# Side-chain swaps in a minibinder against a bacterial DUF3846 protein

The target is a bacterial DUF3846 domain-containing protein, possibly just one domain of it.

Target sequence: MIKVTNLQEMNRIENGSLQMHIQKKAEAMMQEYQVENMDDIGCFVILEKEEFACVPMNELEFVEVLEIGAESYLHGVRIIDESCGEDIYLPVEVVRC

Starting minibinder: SSRRERRLRRQVEMILDILRVRNANVVEFMGPQMLDYLAEEDVSVSVLREILGEWGKLVEITGDPELISYYEALERIIARKAQ

This is the structural model for those sequences.
């Protein structure tokens, strides 16, 4: 699991195309909400398949499938008690050599 | 309707949205969680048949063996609930 809560943590995202996508989304949200700190827009979580299997369906809201470069990601929002949530990105394709 | 009924409707709509994306890899990945949910929750047979229909359209487009296996599992869930 990789949890990104500020712009400096974006370099923890190993997939460069996904990293650019998430950074652009975070910057756009910061501009939209007129905040200077990413902490005020939420966080981003990149899960592995095994980690996602532990997420209950009742805590997940599906947003979309993203085609980013040659890869596909499931984008969802994990909602626990209220409308506050975490953007979840999960690779849904296995890369073959 | 009750809080439980509203949550059930929301989750059913999410499953239908996922199927309507028509991405076999997403459904292949999400399939086990969706089937477990549909088996355990009080989803009506008519709604399950609607979900089966959307699943069948994806199977028809892709011919994916894993999605066919999931489709057949959903048929068994429906048969059990229709008893």
């Amino acid at each position: 699991m990789i949890k990104v809560t500020n712009l400096q943590e974006m370099n923890r995202i190993e997939n460069g195309s996904l990293q650019m996508h998430i950074q652009k989304k975070a910057e756009a949200m910061m501009q939209e909400y007129q905040v200077e700190n990413m902490d005020d827009i939420g966080c981003f979580v990149i899960l592995e398949k095994e980690e996602f299997a532990c997420v209950p369906m009742n805590e997940l809201e599906f947003v979309e499938v993203l085609e980013i470069g040659a890869e596909s990601y499931l984008h969802g929002v994990r909602i626990i008690d209220e409308s506050c949530g975490e953007d979840i990105y999960l690779p849904v394709e296995v890369v073959r050599c | 309707s009750s809080r439980r009924e509203r949550r059930l409707r929301r989750q059913v709509e999410m499953i239908l949205d996922i199927l309507r994306v028509r991405n076999a890899n997403v459904v292949e990945f999400m399939g086990p969680q969706m089937l477990d949910y549909l088996a355990e929750e009080d989803v009506s047979v008519s709604v399950l048949r609607e979900i089966l229909g959307e699943w069948g359209k994806l199977v028809e487009i892709t011919g994916d063996p894993e999605l066919i296996s999931y489709y057949e599992a959903l048929e068994r869930i429906i048969a059990r609930k229709a008893q």

The site spans helical residues from K49 to N58, strand residues E61 to V65, L74 and L90, and the tail from V92 to C97. Below, residues numbered 49 or higher are the target's, and lower numbers are the binder's. Nothing here is measured in a lab: all structures and outcomes are computed.

## Variant 1: F29→V

The thing to know about F29→V is that it strengthens the predicted interaction. The starting binder cannot be placed reliably, whereas V29 settles against target F52 and L90, perhaps because a smaller hydrophobic group fits more easily. The swap is kept.

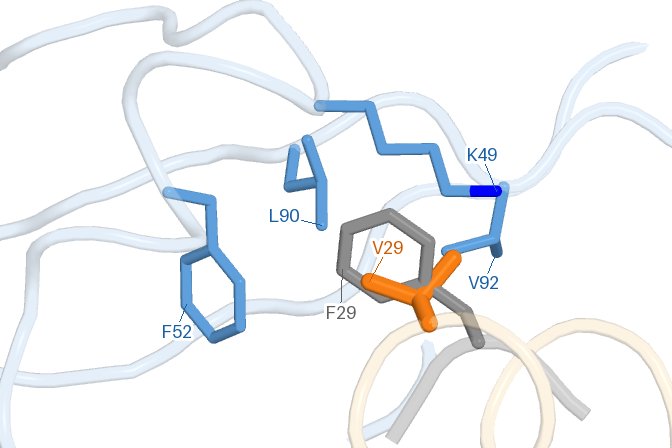
F29→V, with the old side chain gray, the new one orange, and target K49, F52, L90 and V92 blue. Only one of the repeated predictions is pictured each time, with dashes for its possible hydrogen bonds; only those that persist from model to model count as bonds in the text.

## Variant 2: M14→F and V21→T

With M14→F and V21→T, predicted target engagement is greatly improved. The binder shifts: M14 lay against M57, L60, E61 and F62, while F14 rests on V63 and E64. Position 21 leaves F62 and only grazes R96. Binder R3, R7 and R10 gain contacts with E61, although V29 loses its packing. Neither swap is isolated, and both carry forward.

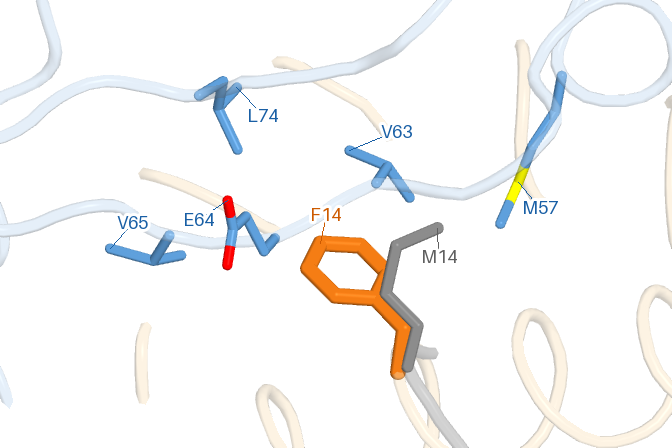
M14→F near target M57, V63 and E64, with the old binder laid onto the new pose.

## Variant 3: F14→I and V29→Y

Due to F14→I and V29→Y, the modelled interaction is badly undermined. I14 trades E64 for M57 and F62, Y29 leans on K49, L90 and V92, and binder R3 loses its salt bridge to E61. Either change of shape could be responsible, and neither is kept.

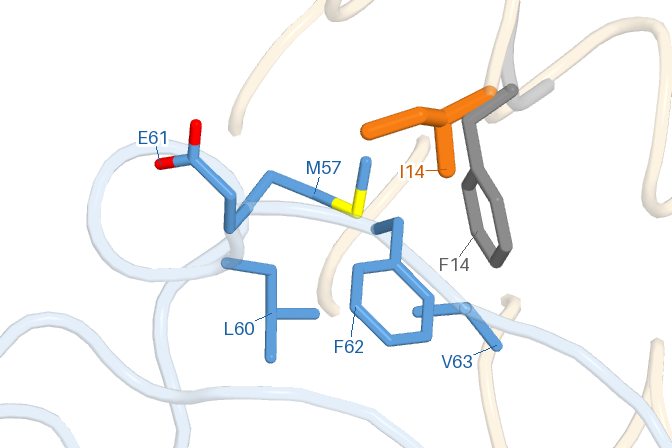
F14→I near target M57, F62 and V63, with the old binder laid onto the new pose.

## Variant 4: I15→L and N25→M

For I15→L with N25→M, predicted binding heads sharply downward. L15 loses the M57 contact that isoleucine made, and M25 touches E93 without asparagine's hydrogen bond to its backbone. The binder moves and loses salt bridges to E61. Both swaps are dropped.

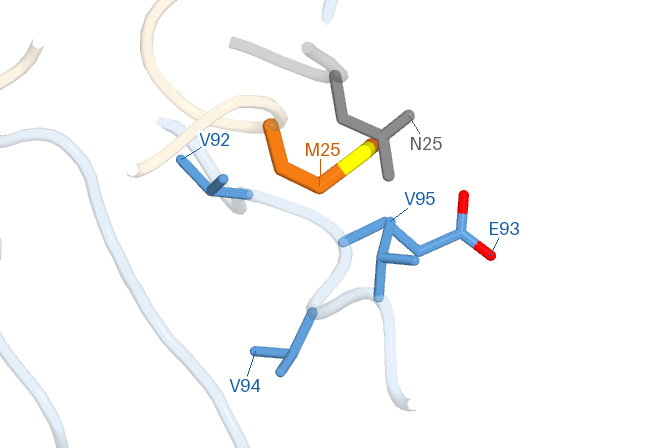
N25→M beside target V92, E93, V94 and V95.

## Variant 5: N23→Q and Q33→M

As far as predicted binding goes, N23→Q with Q33→M is very detrimental. Q23 rests on V94, which N23 only brushed. M33 lies against F52, A53 and V55 but cannot make glutamine's hydrogen bond to the F52 backbone, a plausible cost. The pair is discarded.

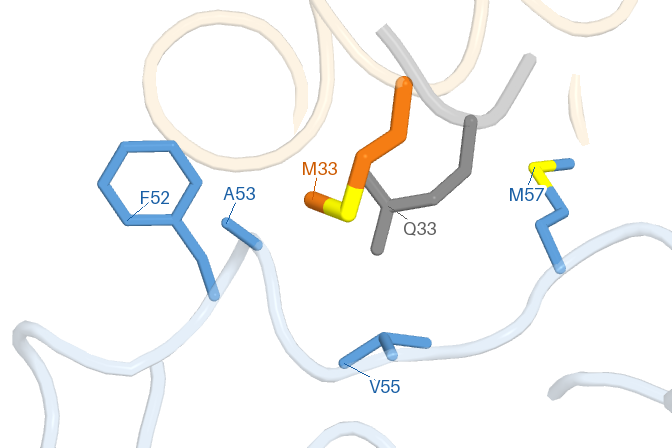
Q33→M beside target F52, A53, V55 and M57.

## Variant 6: R3→E

What matters about R3→E is that it greatly weakens predicted binding. The salt bridge to target E61 disappears, along with R7's packing there and R10's hydrogen bond to its backbone. An acid probably suits this acidic neighbourhood poorly, so R3 stays.

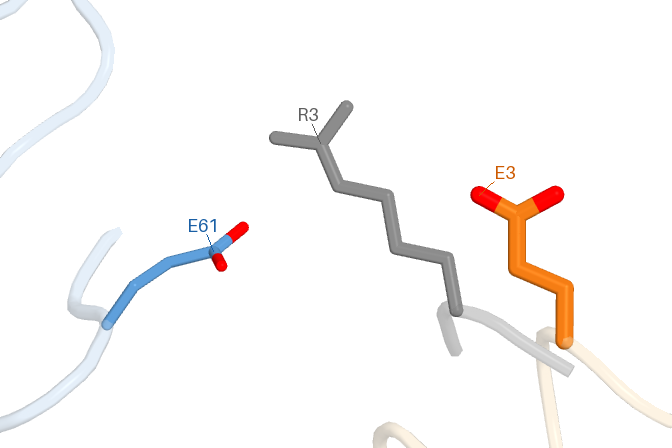
R3→E with target E61.

## Variant 7: Y37→R

Y37→R leaves predicted engagement far below the best design so far. Tyrosine covered target M57 and N58, whereas arginine hydrogen-bonds to the L60 backbone, and binder R3 and R10 lose bonds to E61. The ring's packing seems worth more than the new bond, and Y37 is retained.

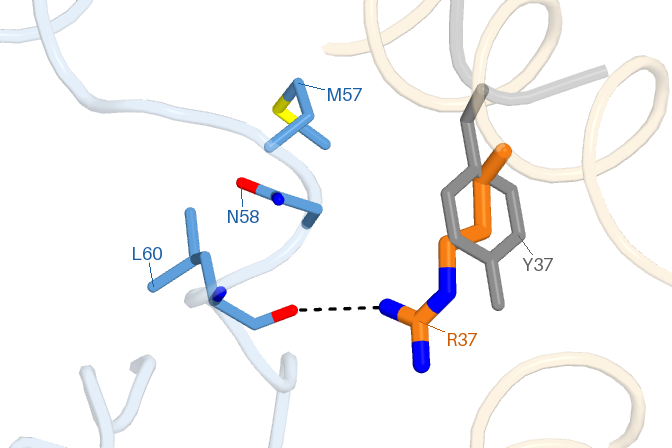
Y37→R beside target M57, N58 and L60.

## Variant 8: M30→Y and Y37→Q

M30→Y and Y37→Q together severely undermine the computed interaction. M30 nestled among target F52, V63 and L74. In a shifted pose, Y30 instead meets M57 and the V55 backbone, while Q37 hardly reaches M57. Lost hydrophobic packing at either position could explain this, and neither swap stays.

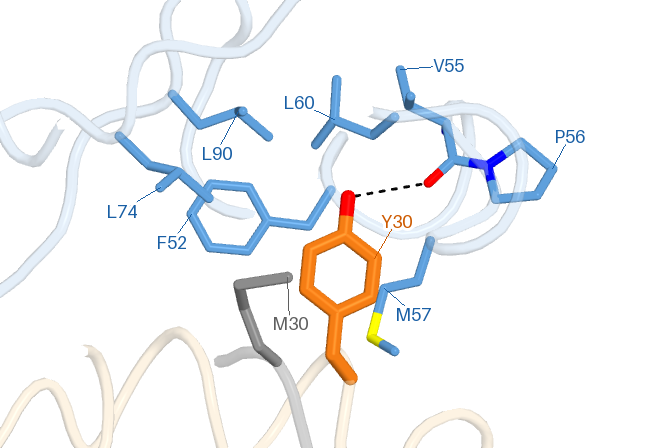
M30→Y among target F52, V55, M57 and L74.

## Variant 9: F14→H and Q33→E

With F14→H and Q33→E, the direction of predicted binding is steeply down. No reliable pose emerges, so there are no new contacts to interpret. The discarded pair puts a more polar ring where F14 met V63 and E64, and removes the donor that bonded to the F52 backbone.

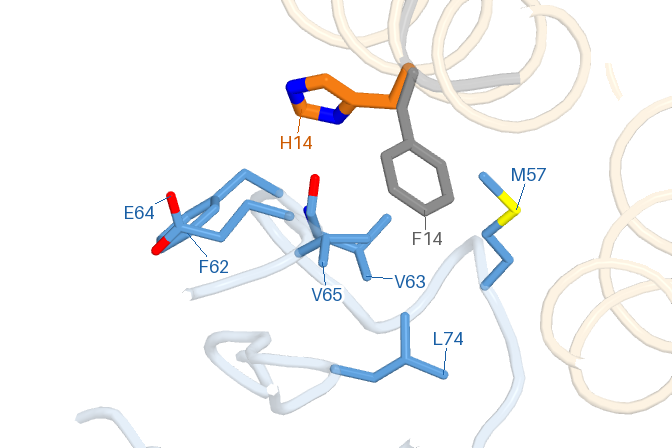
F14→H near target V63 and E64, with the variant laid onto the earlier design's pose.

## Variant 10: Q11→E and Q33→F

For expected binding, Q11→E with Q33→F is highly detrimental. Q11 hydrogen-bonded to the backbones of M57, L60 and V63. E11 bonds to that of F62 but sits near E61, where like charges probably repel. F33 lies on M57, L60 and F62, giving up the F52 bond. Both are dropped.

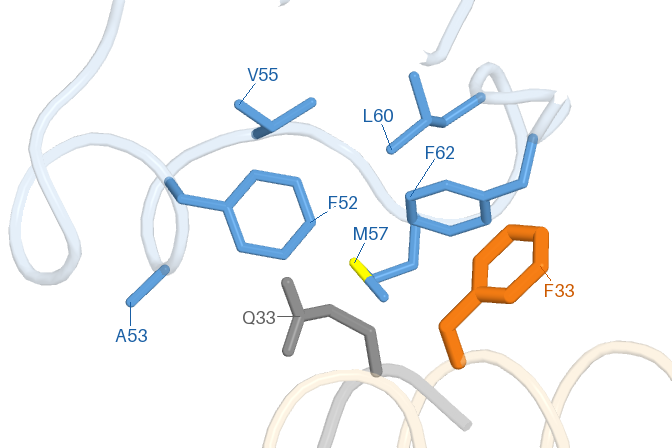
Q33→F among target F52, M57, L60 and F62.

## Variant 11: F14→E and Y37→S

The point about F14→E with Y37→S is that it weakens the predicted interaction drastically. The binder no longer docks convincingly, plausibly because it lacks the rings that covered target V63 and E64, and M57 and N58. Neither swap is kept.

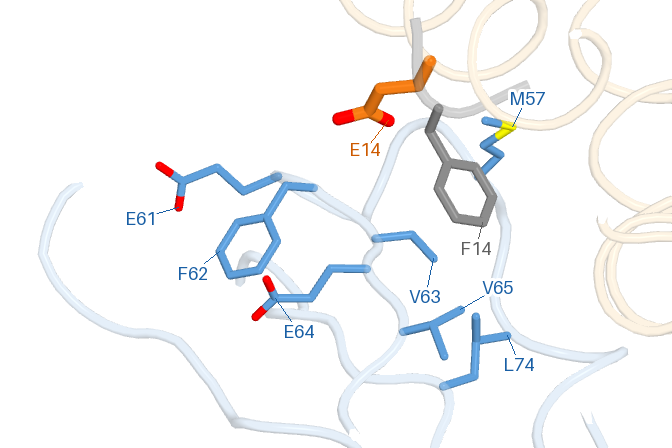
F14→E with target E61, V63 and E64.

## Variant 12: Q11→L and R22→Y

Under Q11→L and R22→Y, predicted engagement improves on the best design so far. L11 gives up glutamine's hydrogen bonds but stays against M57 and F62, hydrophobic partners that should suit leucine. Y22 still touches C97, without R22's backbone hydrogen bond, and binder R7 loses its salt bridge to E61. The credit cannot be divided, and both swaps carry forward.

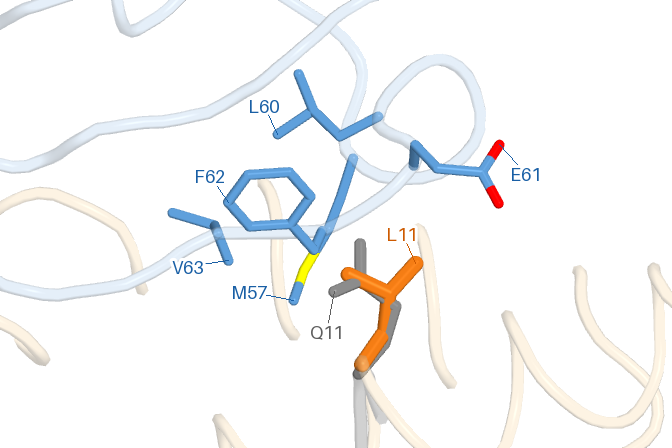
Q11→L beside target M57, L60, F62 and V63.

## Variant 13: F14→W

After F14→W, the modelled interaction is essentially undisturbed. Tryptophan keeps V63 and E64, adds M57 and L74, and hydrogen-bonds to the V63 backbone. There seems to be room for a larger ring, but the added contacts bring no clear gain, so F14 stays.

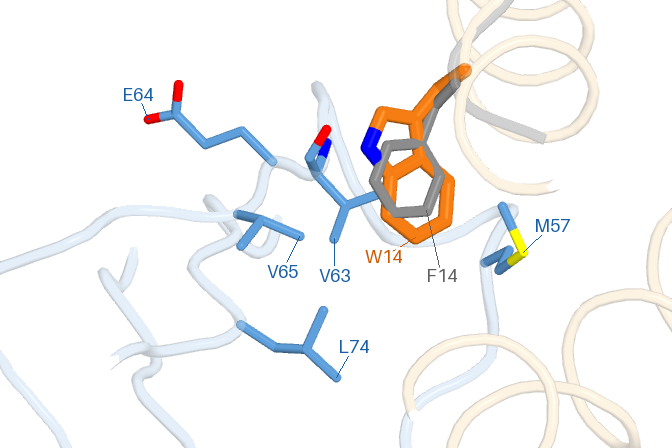
F14→W among target M57, V63, E64 and L74.

## Variant 14: Y22→W

Y22→W leaves predicted binding about level. Either ring rests on target C97, suggesting that extra aromatic surface adds little in this binder loop. Y22 remains.

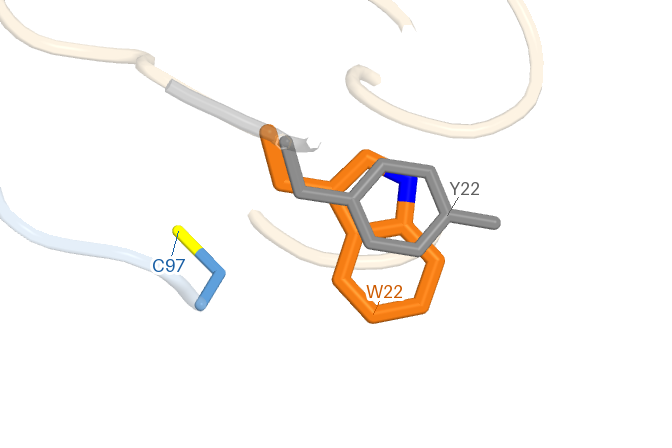
Y22→W beside target C97.

## Variant 15: R10→Y and F14→M

As far as computed binding goes, R10→Y with F14→M is very harmful. Y10 finds no lasting partner, losing arginine's salt bridge and backbone hydrogen bond to E61. M14 keeps V63 but exchanges E64 for F62. Both changes may contribute, and both are dropped.

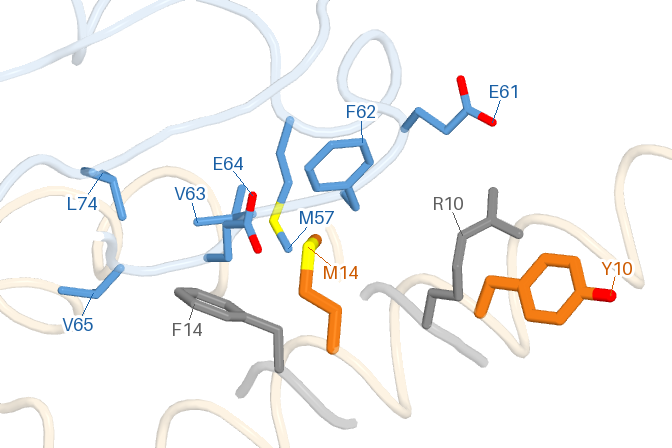
R10→Y and F14→M near target E61, F62, V63 and E64.

## Variant 16: R7→H and R10→N

The thing to know about R7→H with R10→N is that it weakens predicted binding. H7 still touches E61, with its hydrogen bond moving from the N58 backbone to that of L60. N10 has no stable contact, making the loss of R10's hold on E61 the likelier cause. Both arginines stay.

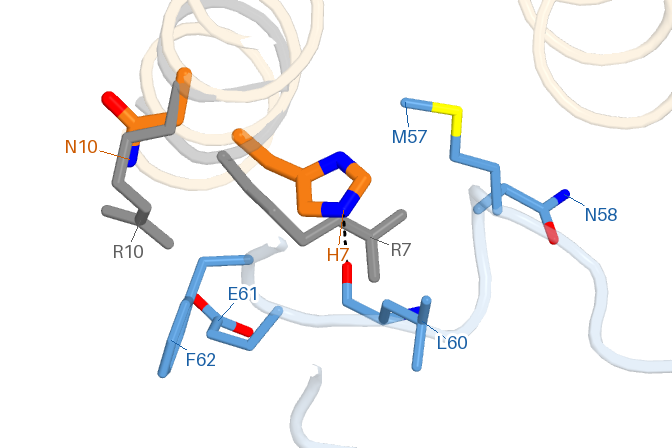
R7→H and R10→N near target N58, L60 and E61.

## Variant 17: N23→S and Q33→L

The effect of N23→S and Q33→L on predicted engagement is a large reduction. S23 gains a hydrogen bond to the E93 backbone, while binder Y22 leaves C97 for V65 and V94. L33 contacts F52, V55 and M57 but, like methionine, cannot supply glutamine's bond to F52. The pair is set aside.

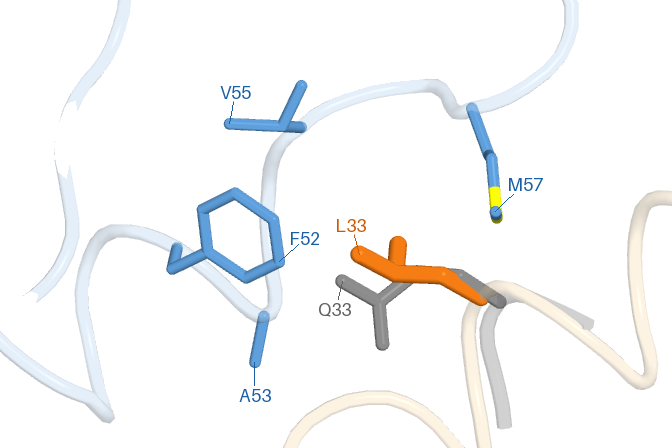
Q33→L beside target F52, A53, V55 and M57.

## Variant 18: Y22→V and E41→N

With Y22→V and E41→N, the computed interaction is about as strong as before. V22 lets go of C97 and merely skims V95, while N41 hydrogen-bonds to N58, which E41 scarcely reached. The effects may be small or may cancel, and neither swap is adopted.

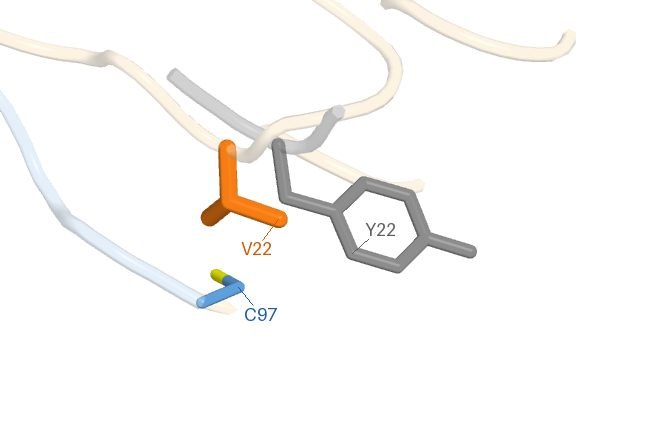
Y22→V with target C97.

## Variant 19: Y22→R and Q33→P

Y22→R with Q33→P sends predicted binding downward. R22 recovers its backbone hydrogen bond with C97. P33 keeps A53 but loses the F52 bond, and proline may also strain the binder's second helix. Neither is kept.

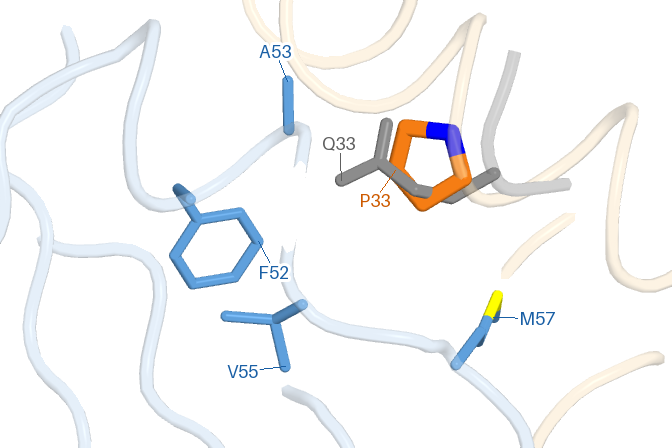
Q33→P beside target F52, A53, V55 and M57.

## What this target wants from a binder

The best design overall is variant 12, carrying Q11→L, M14→F, V21→T, R22→Y and F29→V. It is predicted to bind far better than the start, with a confidently modelled interface.

Final sequence: SSRRERRLRRLVEFILDILRTYNANVVEVMGPQMLDYLAEEDVSVSVLREILGEWGKLVEITGDPELISYYEALERIIARKAQ

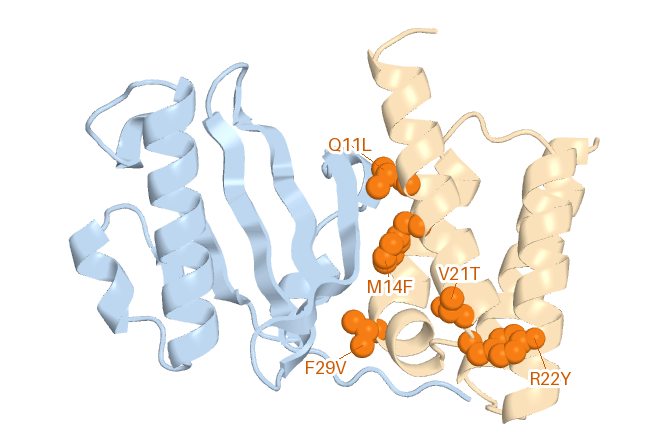
The final complex, with the target pale blue, the binder pale orange, and side chains that differ from the start as orange spheres.

On the binder's first helix, the predictions favor arginines at 3, 7 and 10 near target E61. R10 makes the final salt bridge, though only R3 is tested alone. They also favor leucine at 11 against M57 and F62, isoleucine at 15 against M57, and phenylalanine or tryptophan at 14 over V63 and E64.

On the second helix, they favor compact V29 beside K49, flexible M30 among F52, V63 and L74, and the Y37 ring over M57 and N58. The amides N25 and Q33 supply hydrogen bonds to the target backbone. Every replacement of Q33 fares worse, though always alongside another swap. Loop position 22 looks more forgiving.

The predictions argue against placing acids near E61, giving up the large rings at 14 and 37, or trading the amides at 25 and 33 for hydrophobic contact alone.